# Substitutions in a minibinder against translation initiation factor IF-1

The target was bacterial translation initiation factor IF-1: MSKKDVIRARGEVTEVLPDSMYRVKLDNDHDALCVASGRMRKNFIRVVVGDRVVVEFSPYDLTRGRIVYRET

The starting minibinder was: SSEIVDELKKEGEEVMKNMPDLRVQARMVRRLLREVRRLQRRASKRDKELMRKFNKLKAFLNFALEVVRQRLRNQ

The predicted pose of the binder on its target:
Amino acid sequence: MSKKDVIRARGEVTEVLPDSMYRVKLDNDHDALCVASGRMRKNFIRVVVGDRVVVEFSPYDLTRGRIVYRET
Amino acid sequence: SSEIVDELKKEGEEVMKNMPDLRVQARMVRRLLREVRRLQRRASKRDKELMRKFNKLKAFLNFALEVVRQRLRNQ
């Protein structure tokens, strides 16, 4: 049930924005505006342009996502 | 011409937000993809900004279709 409500996708950070916001180009070429997860902000995980990330989406709004991992 | 891309993007967002039936969602996203492809074929290839907007919209709709198809498989 709950995992059907979350879509995970991978991509690359293309822009760092104020307030822990980022633009991410997904591997399928879709651009999404993303926010760093609360866990990442709490743990001071820095995300920079070029980082590979895992992003979570609601299936009801694919234009906005949440970065949950930095892969490196 | 750029206005029609914005309108089709909005339609795609509404389909994802407001369609509870996954088969209806898939059908509507496929219809939007067909329309976007048709419009892009008729547009001037020299208008690089418009071509970029069409490509971005196709990427969004393809991702949406992928999501709906995955959810259908998980029923």

Every structure and effect described here was computed by a predictive model rather than measured.

## K17E, F60Q and A64W

The first mutant changed the binder's K to E at position 17, F to Q at position 60 and A to W at position 64. F60 had rested against target H30, L62 and T63, while K17 had grazed target Y60 and A64 target L62.

Predicted affinity decreased sharply relative to the parent sequence, meaning the best design so far, which was retained. No reliable binding pose emerged. Losing an aromatic contact or crowding the interface with tryptophan could each have been responsible.

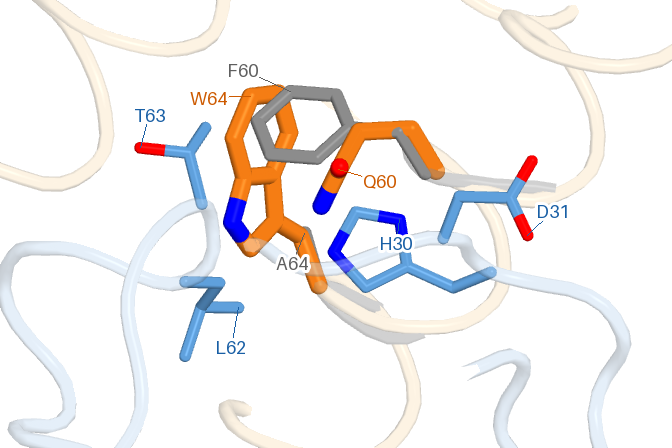
F to Q at position 60 and A to W at position 64, overlaid on the parent pose, with old side chains gray, new ones orange and target H30, D31, L62 and T63 blue. Throughout, dashed lines are the polar contacts of just the one model drawn; only those that persist from model to model count as bonds in the text.

## E13D, K17G and R71S

This mutant carried E to D at position 13, K to G at position 17 and R to S at position 71. E13 had contacted target T63, K17 had brushed target Y60, and R71 had lain against target P59 while hydrogen bonding to target Y60.

It was predicted to bind far more loosely than the parent sequence, and its placement was uncertain. Serine probably lacked the reach of arginine, and glycine may have destabilized the first helix.

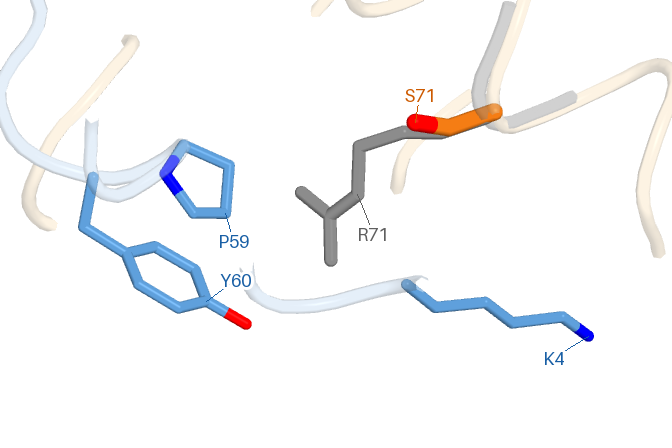
R to S at position 71, overlaid on the parent pose near target K4, P59 and Y60.

## V36A, S44D and N55K

The substitutions were V to A at position 36 in the second helix, S to D at position 44 in a loop, and N to K at position 55 in the third helix. None of the old residues had touched the target consistently.

Set against the parent sequence, this mutant was a stronger predicted binder and became the new parent. The new residues made no steady contacts either, although binder V67 gained one with target P59. An indirect effect on helix packing or charge was possible, but the contacts did not reveal which substitution helped.

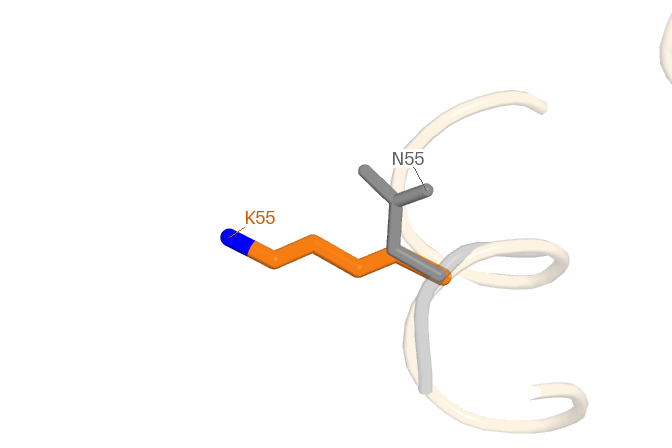
N to K at position 55, with no target residue near enough to show.

## K17Q, K56Y and A59H

Next came K to Q at position 17, K to Y at position 56 and A to H at position 59. The lysines had lightly touched target Y60 and D31, respectively, and A59 had sat against target D29.

The prediction flagged a large affinity loss relative to the parent sequence, with no dependable pose. Histidine may have been too bulky for the alanine's space, and removing K56 may have cost an attraction to the acidic target D31.

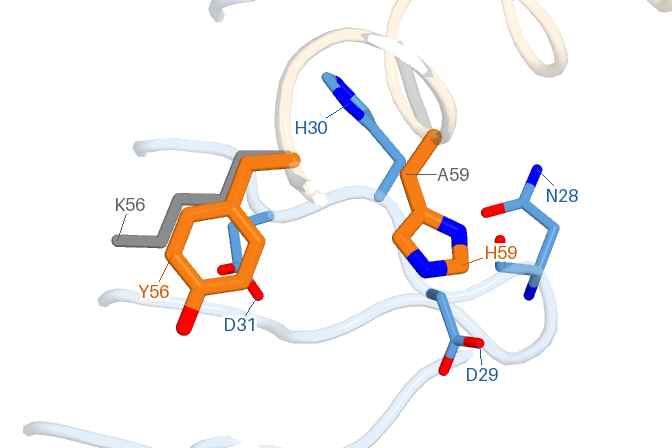
K to Y at position 56 and A to H at position 59, overlaid on the parent pose beside target N28, D29, H30 and D31.

## F63E, A64T and V67S

The third helix received F to E at position 63, A to T at position 64 and V to S at position 67. F63 had nestled among target I7, L26, N28, H30, F57 and L62. A64 had skimmed target L62, and V67 had met target I7, P59 and L62.

These substitutions were predicted to strongly disfavor complex formation compared with the parent sequence. The binder could not be placed reliably, plausibly because burying charged and polar groups against a largely hydrophobic patch strips them of water with little compensation.

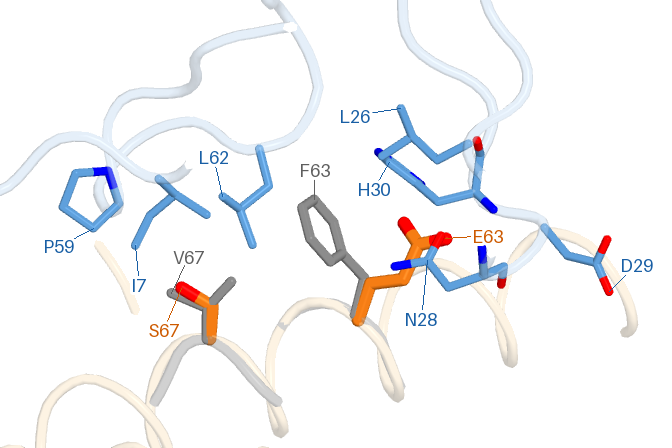
F to E at position 63 and V to S at position 67, overlaid on the parent pose near target I7, L26, H30, P59 and L62.

## E13Y and F63Y

This mutant paired E to Y at position 13 with F to Y at position 63. E13 had leaned on target T63, and F63 had occupied the patch around target L26, F57 and L62.

Computed affinity fell far below that of the parent sequence, leaving no trustworthy pose. Tyrosine adds only a hydroxyl to phenylalanine, but that group may have been buried without a partner. The new ring at position 13 could also have interfered.

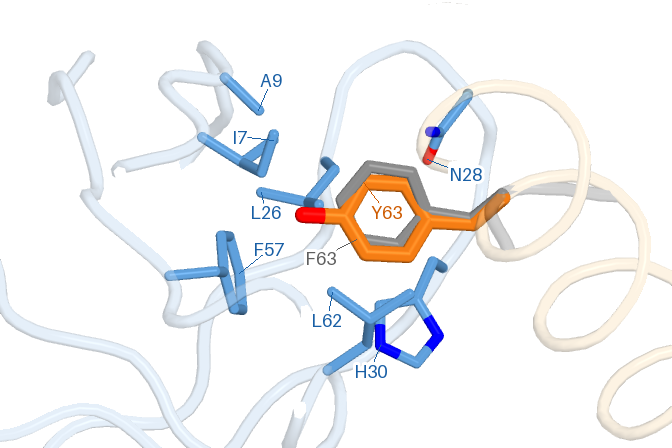
F to Y at position 63, overlaid on the parent pose among target I7, A9, L26, F57 and L62.

## A59S and R71P

Here the substitutions were A to S at position 59 and R to P at position 71. The old residues had contacted target D29 and P59, respectively.

The mutant was expected to bind much more loosely than the parent sequence, and no convincing complex formed. Proline lacks the backbone hydrogen bond donor that a helix uses, so it seemed the likelier cause, although serine was not tested alone.

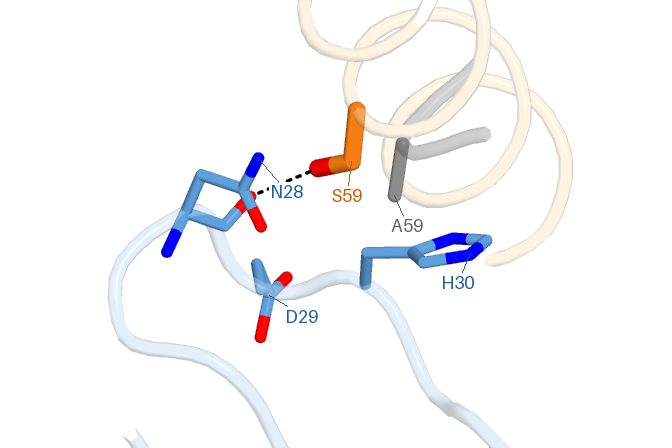
A to S at position 59, beside target N28, D29 and H30.

## M16W and F63L

This mutant combined M to W at position 16 with F to L at position 63. M16 had made glancing contact with target P59, Y60 and L62, while F63 had filled the target's hydrophobic patch.

Against the parent sequence, it was a far weaker predicted binder, without a settled pose. Leucine kept the hydrophobic character but perhaps could not replace a broad, flat ring, and tryptophan may have crowded the interface edge.

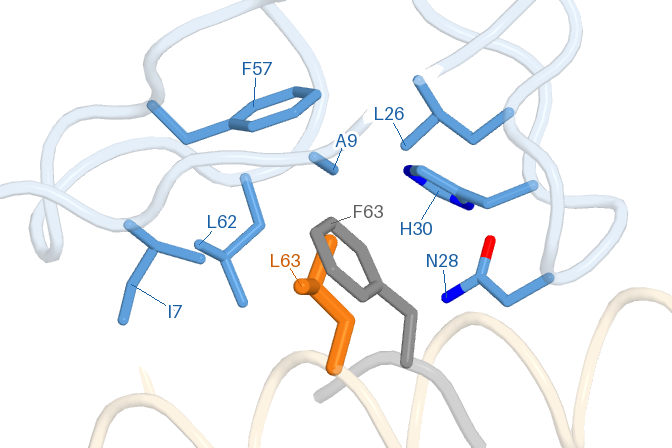
F to L at position 63, among target I7, L26, H30, F57 and L62.

## R42E and F60Y

The next pair was R to E at position 42 and F to Y at position 60. R42, in the second helix, had made no lasting target contact, whereas F60 had lain against target H30 and T63.

The prediction flagged an affinity gain, and this mutant became the parent sequence. Binder Y60 kept both contacts, E42 made no steady ones, and binder V67 lost its contact with target P59. A ring bearing a hydroxyl may have suited the polar histidine and threonine, but the charge reversal at position 42 could equally have contributed.

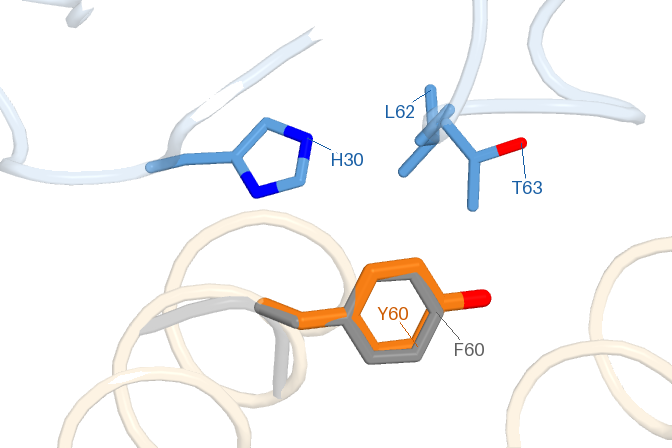
F to Y at position 60, beside target H30, L62 and T63.

## A59P, F63I and E66N

This mutant introduced A to P at position 59, F to I at position 63 and E to N at position 66. A59 had touched target D29, F63 had covered the hydrophobic patch, and E66 had just reached target N28.

Relative to the new parent sequence, the combination was predicted to heavily disfavor complex formation. No credible pose remained. Proline may have distorted the main binding helix, while branched isoleucine may have fitted the ring's site poorly.

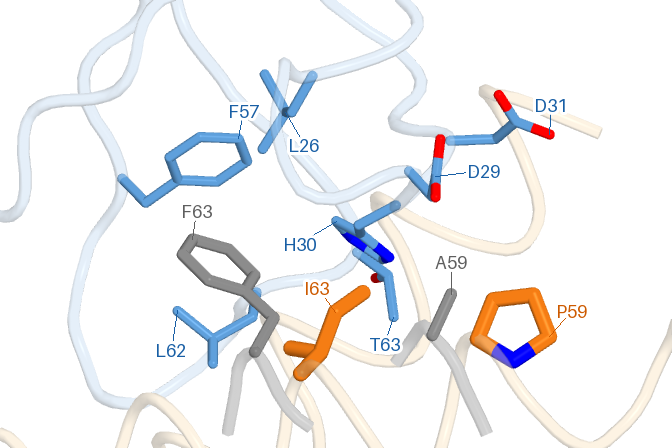
F to I at position 63 and A to P at position 59, overlaid on the parent pose near target L26, D29, H30, F57 and L62.

## F63I, E66Y and R71W

F to I at position 63 returned, with E to Y at position 66 and R to W at position 71. The old residues had met the target's hydrophobic patch, the fringe of its N28, and its P59, respectively.

Modelled affinity dropped steeply from that of the parent sequence, and the binding geometry was unresolved. Aromatic rings farther along the helix apparently could not make up for the one removed, and may have caused clashes themselves.

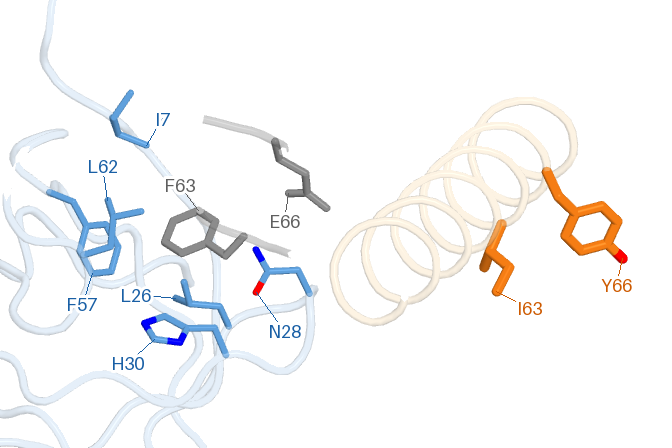
F to I at position 63 and E to Y at position 66, overlaid on the parent pose near target I7, L26, N28, F57 and L62.

## K9M, M16Q and E66H

The substitutions were K to M at position 9, M to Q at position 16 and E to H at position 66. All had been light contacts: K9 with target T63, M16 with target P59, Y60 and L62, and E66 with target N28.

This mutant was predicted to hold the target far more loosely than the parent sequence, with no clear pose. Such faint contacts did not readily explain the loss, though methionine may have supplied hydrophobic support that glutamine could not.

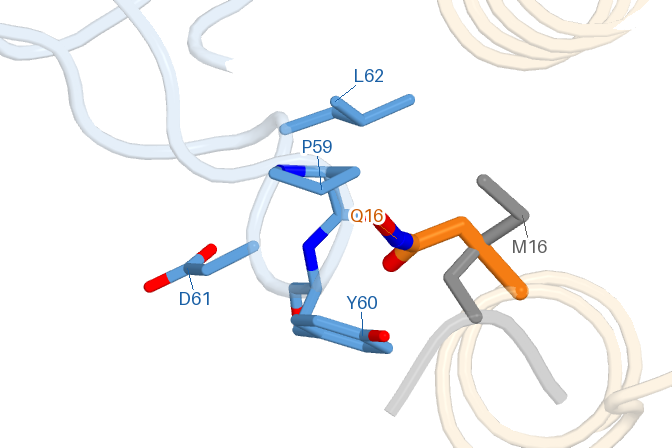
M to Q at position 16, near target P59, Y60, D61 and L62.

## I4T and N62G

This mutant changed I to T at position 4 in the first helix and N to G at position 62 in the third. Neither old residue had steadily engaged the target.

Compared with the parent sequence, it was a much weaker binder in the prediction. T4 made no stable contact, and G62 grazed target N28. Binder A59 gained target H30, but E13 lost target T63 and F63 lost target I7. A more flexible helix or looser packing within the binder may have shifted the interface.

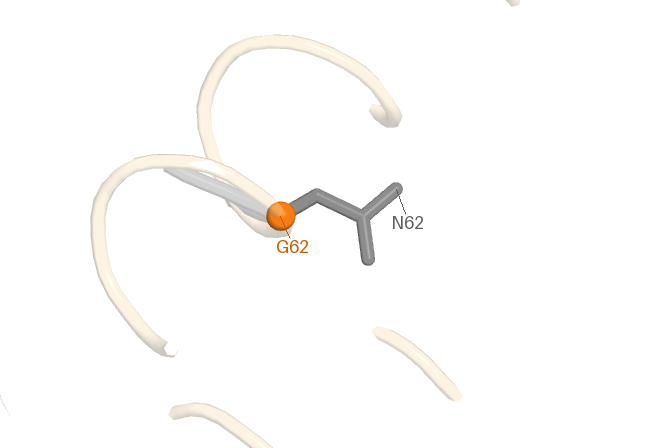
N to G at position 62, with no target residue close enough to draw.

## S2E, K9R and K55N

Next were S to E at position 2, K to R at position 9 and K to N at position 55, the last restoring the starting residue. Only K9 had regularly reached the target, faintly, at T63.

A large affinity loss from the parent sequence was predicted. R9 brushed target H30 and T63, while E2 and N55 made no steady contacts, so the interface offered little explanation. K55 had arrived with a gain and left with a loss, hinting at a longer-range attraction to target D29 and D31, but it was never changed alone.

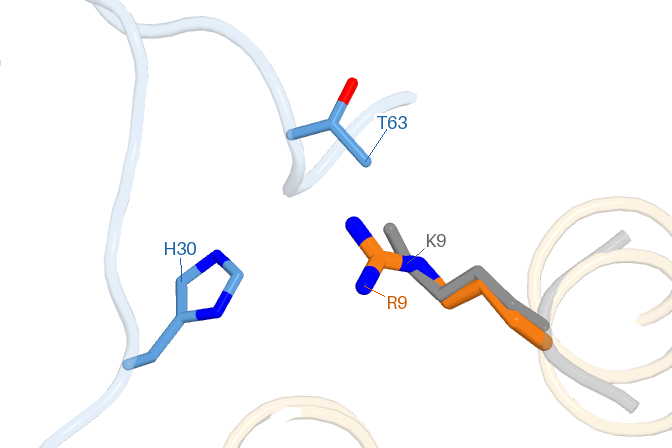
K to R at position 9, beside target H30 and T63.

## K9F and R73A

This mutant joined K to F at position 9 with R to A at position 73. K9 had skimmed target T63, and R73 had made no persistent contact.

The pair was predicted to leave complex formation about unaffected, so the parent sequence was kept. F9 settled against target T63, while A73 remained uninvolved. The closer contact apparently added little at this peripheral site, unless losing R73 offset it.

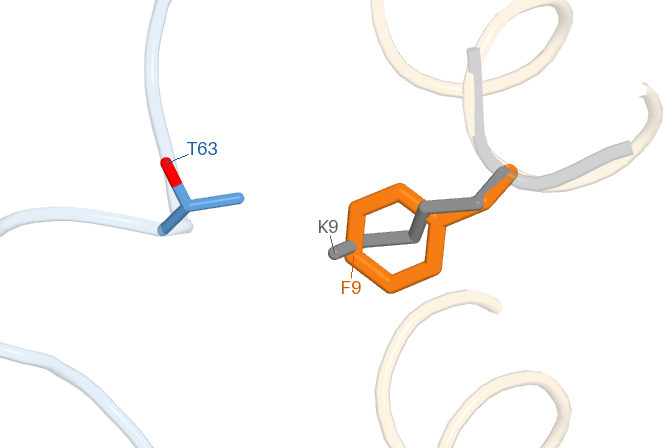
K to F at position 9, beside target T63.

## F63L, E66D and R71E

The third helix took F to L at position 63, E to D at position 66 and R to E at position 71. F63 had sat in the hydrophobic patch, E66 had grazed target N28, and R71 had rested on target P59.

Predicted affinity decreased greatly relative to the parent sequence, and no pose could be trusted. Leucine may again have underfilled the site, while the added negative charge may have been unwelcome near the target's aspartates.

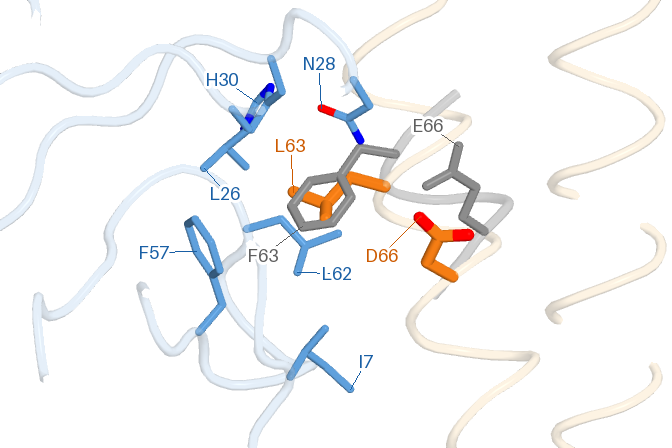
F to L at position 63 and E to D at position 66, near target I7, L26, N28, F57 and L62.

## K17G, F63V and V67F

This mutant carried K to G at position 17, F to V at position 63 and V to F at position 67. K17 had brushed target Y60, F63 had covered the hydrophobic patch, and V67 had adjoined target I7 and L62.

It was modelled as binding far more loosely than the parent sequence, with no reliable placement. Swapping large and small side chains one helical turn apart probably spoiled their fit, and glycine may have added to the damage.

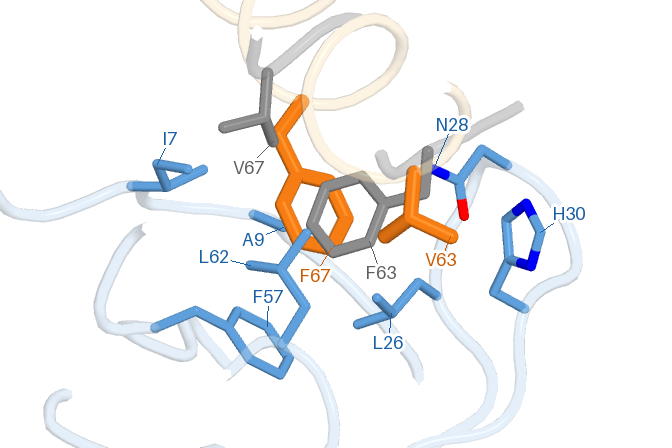
F to V at position 63 and V to F at position 67, among target I7, A9, L26, F57 and L62.

## The resulting design and what the target preferred

The best design overall was: SSEIVDELKKEGEEVMKNMPDLRVQARMVRRLLREARRLQREADKRDKELMRKFKKLKAYLNFALEVVRQRLRNQ

It kept V to A at position 36, R to E at position 42, S to D at position 44, N to K at position 55 and F to Y at position 60. Its predicted binding was far better than the starting design's, and its interface was modelled with confidence.

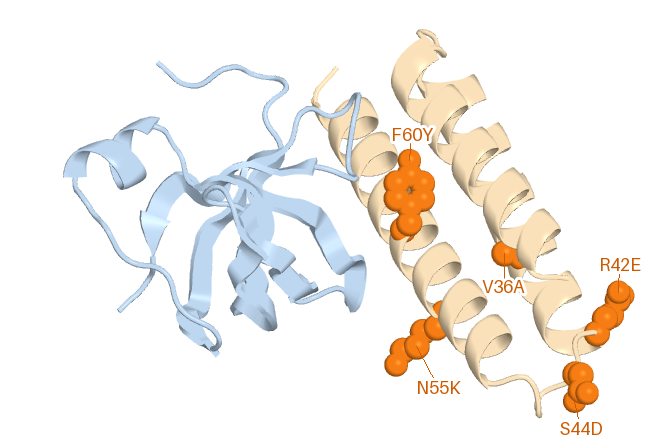
The whole final complex, with the target pale blue, the binder pale orange and side chains that differ from the start as orange spheres.

The predictions favored an intact third helix presenting phenylalanine at position 63 to target I7, L26, N28, H30, F57 and L62. Every mutant that replaced it fared far worse, although each carried other substitutions too. Around it, the favored binder had a small alanine at 59 against target D29, an aromatic tyrosine at 60 against target H30 and T63, a compact hydrophobic valine at 67 against target I7 and L62, and a long arginine at 71 against target P59. From the first helix, glutamate at 13 met target T63.

With the same caution about combined substitutions, the predictions favored keeping binder M16 and K55 despite their slight or absent contacts. They argued against proline or glycine within the binding helices, polar side chains at positions 63 and 67, and extra bulk at positions 59, 64 and 67.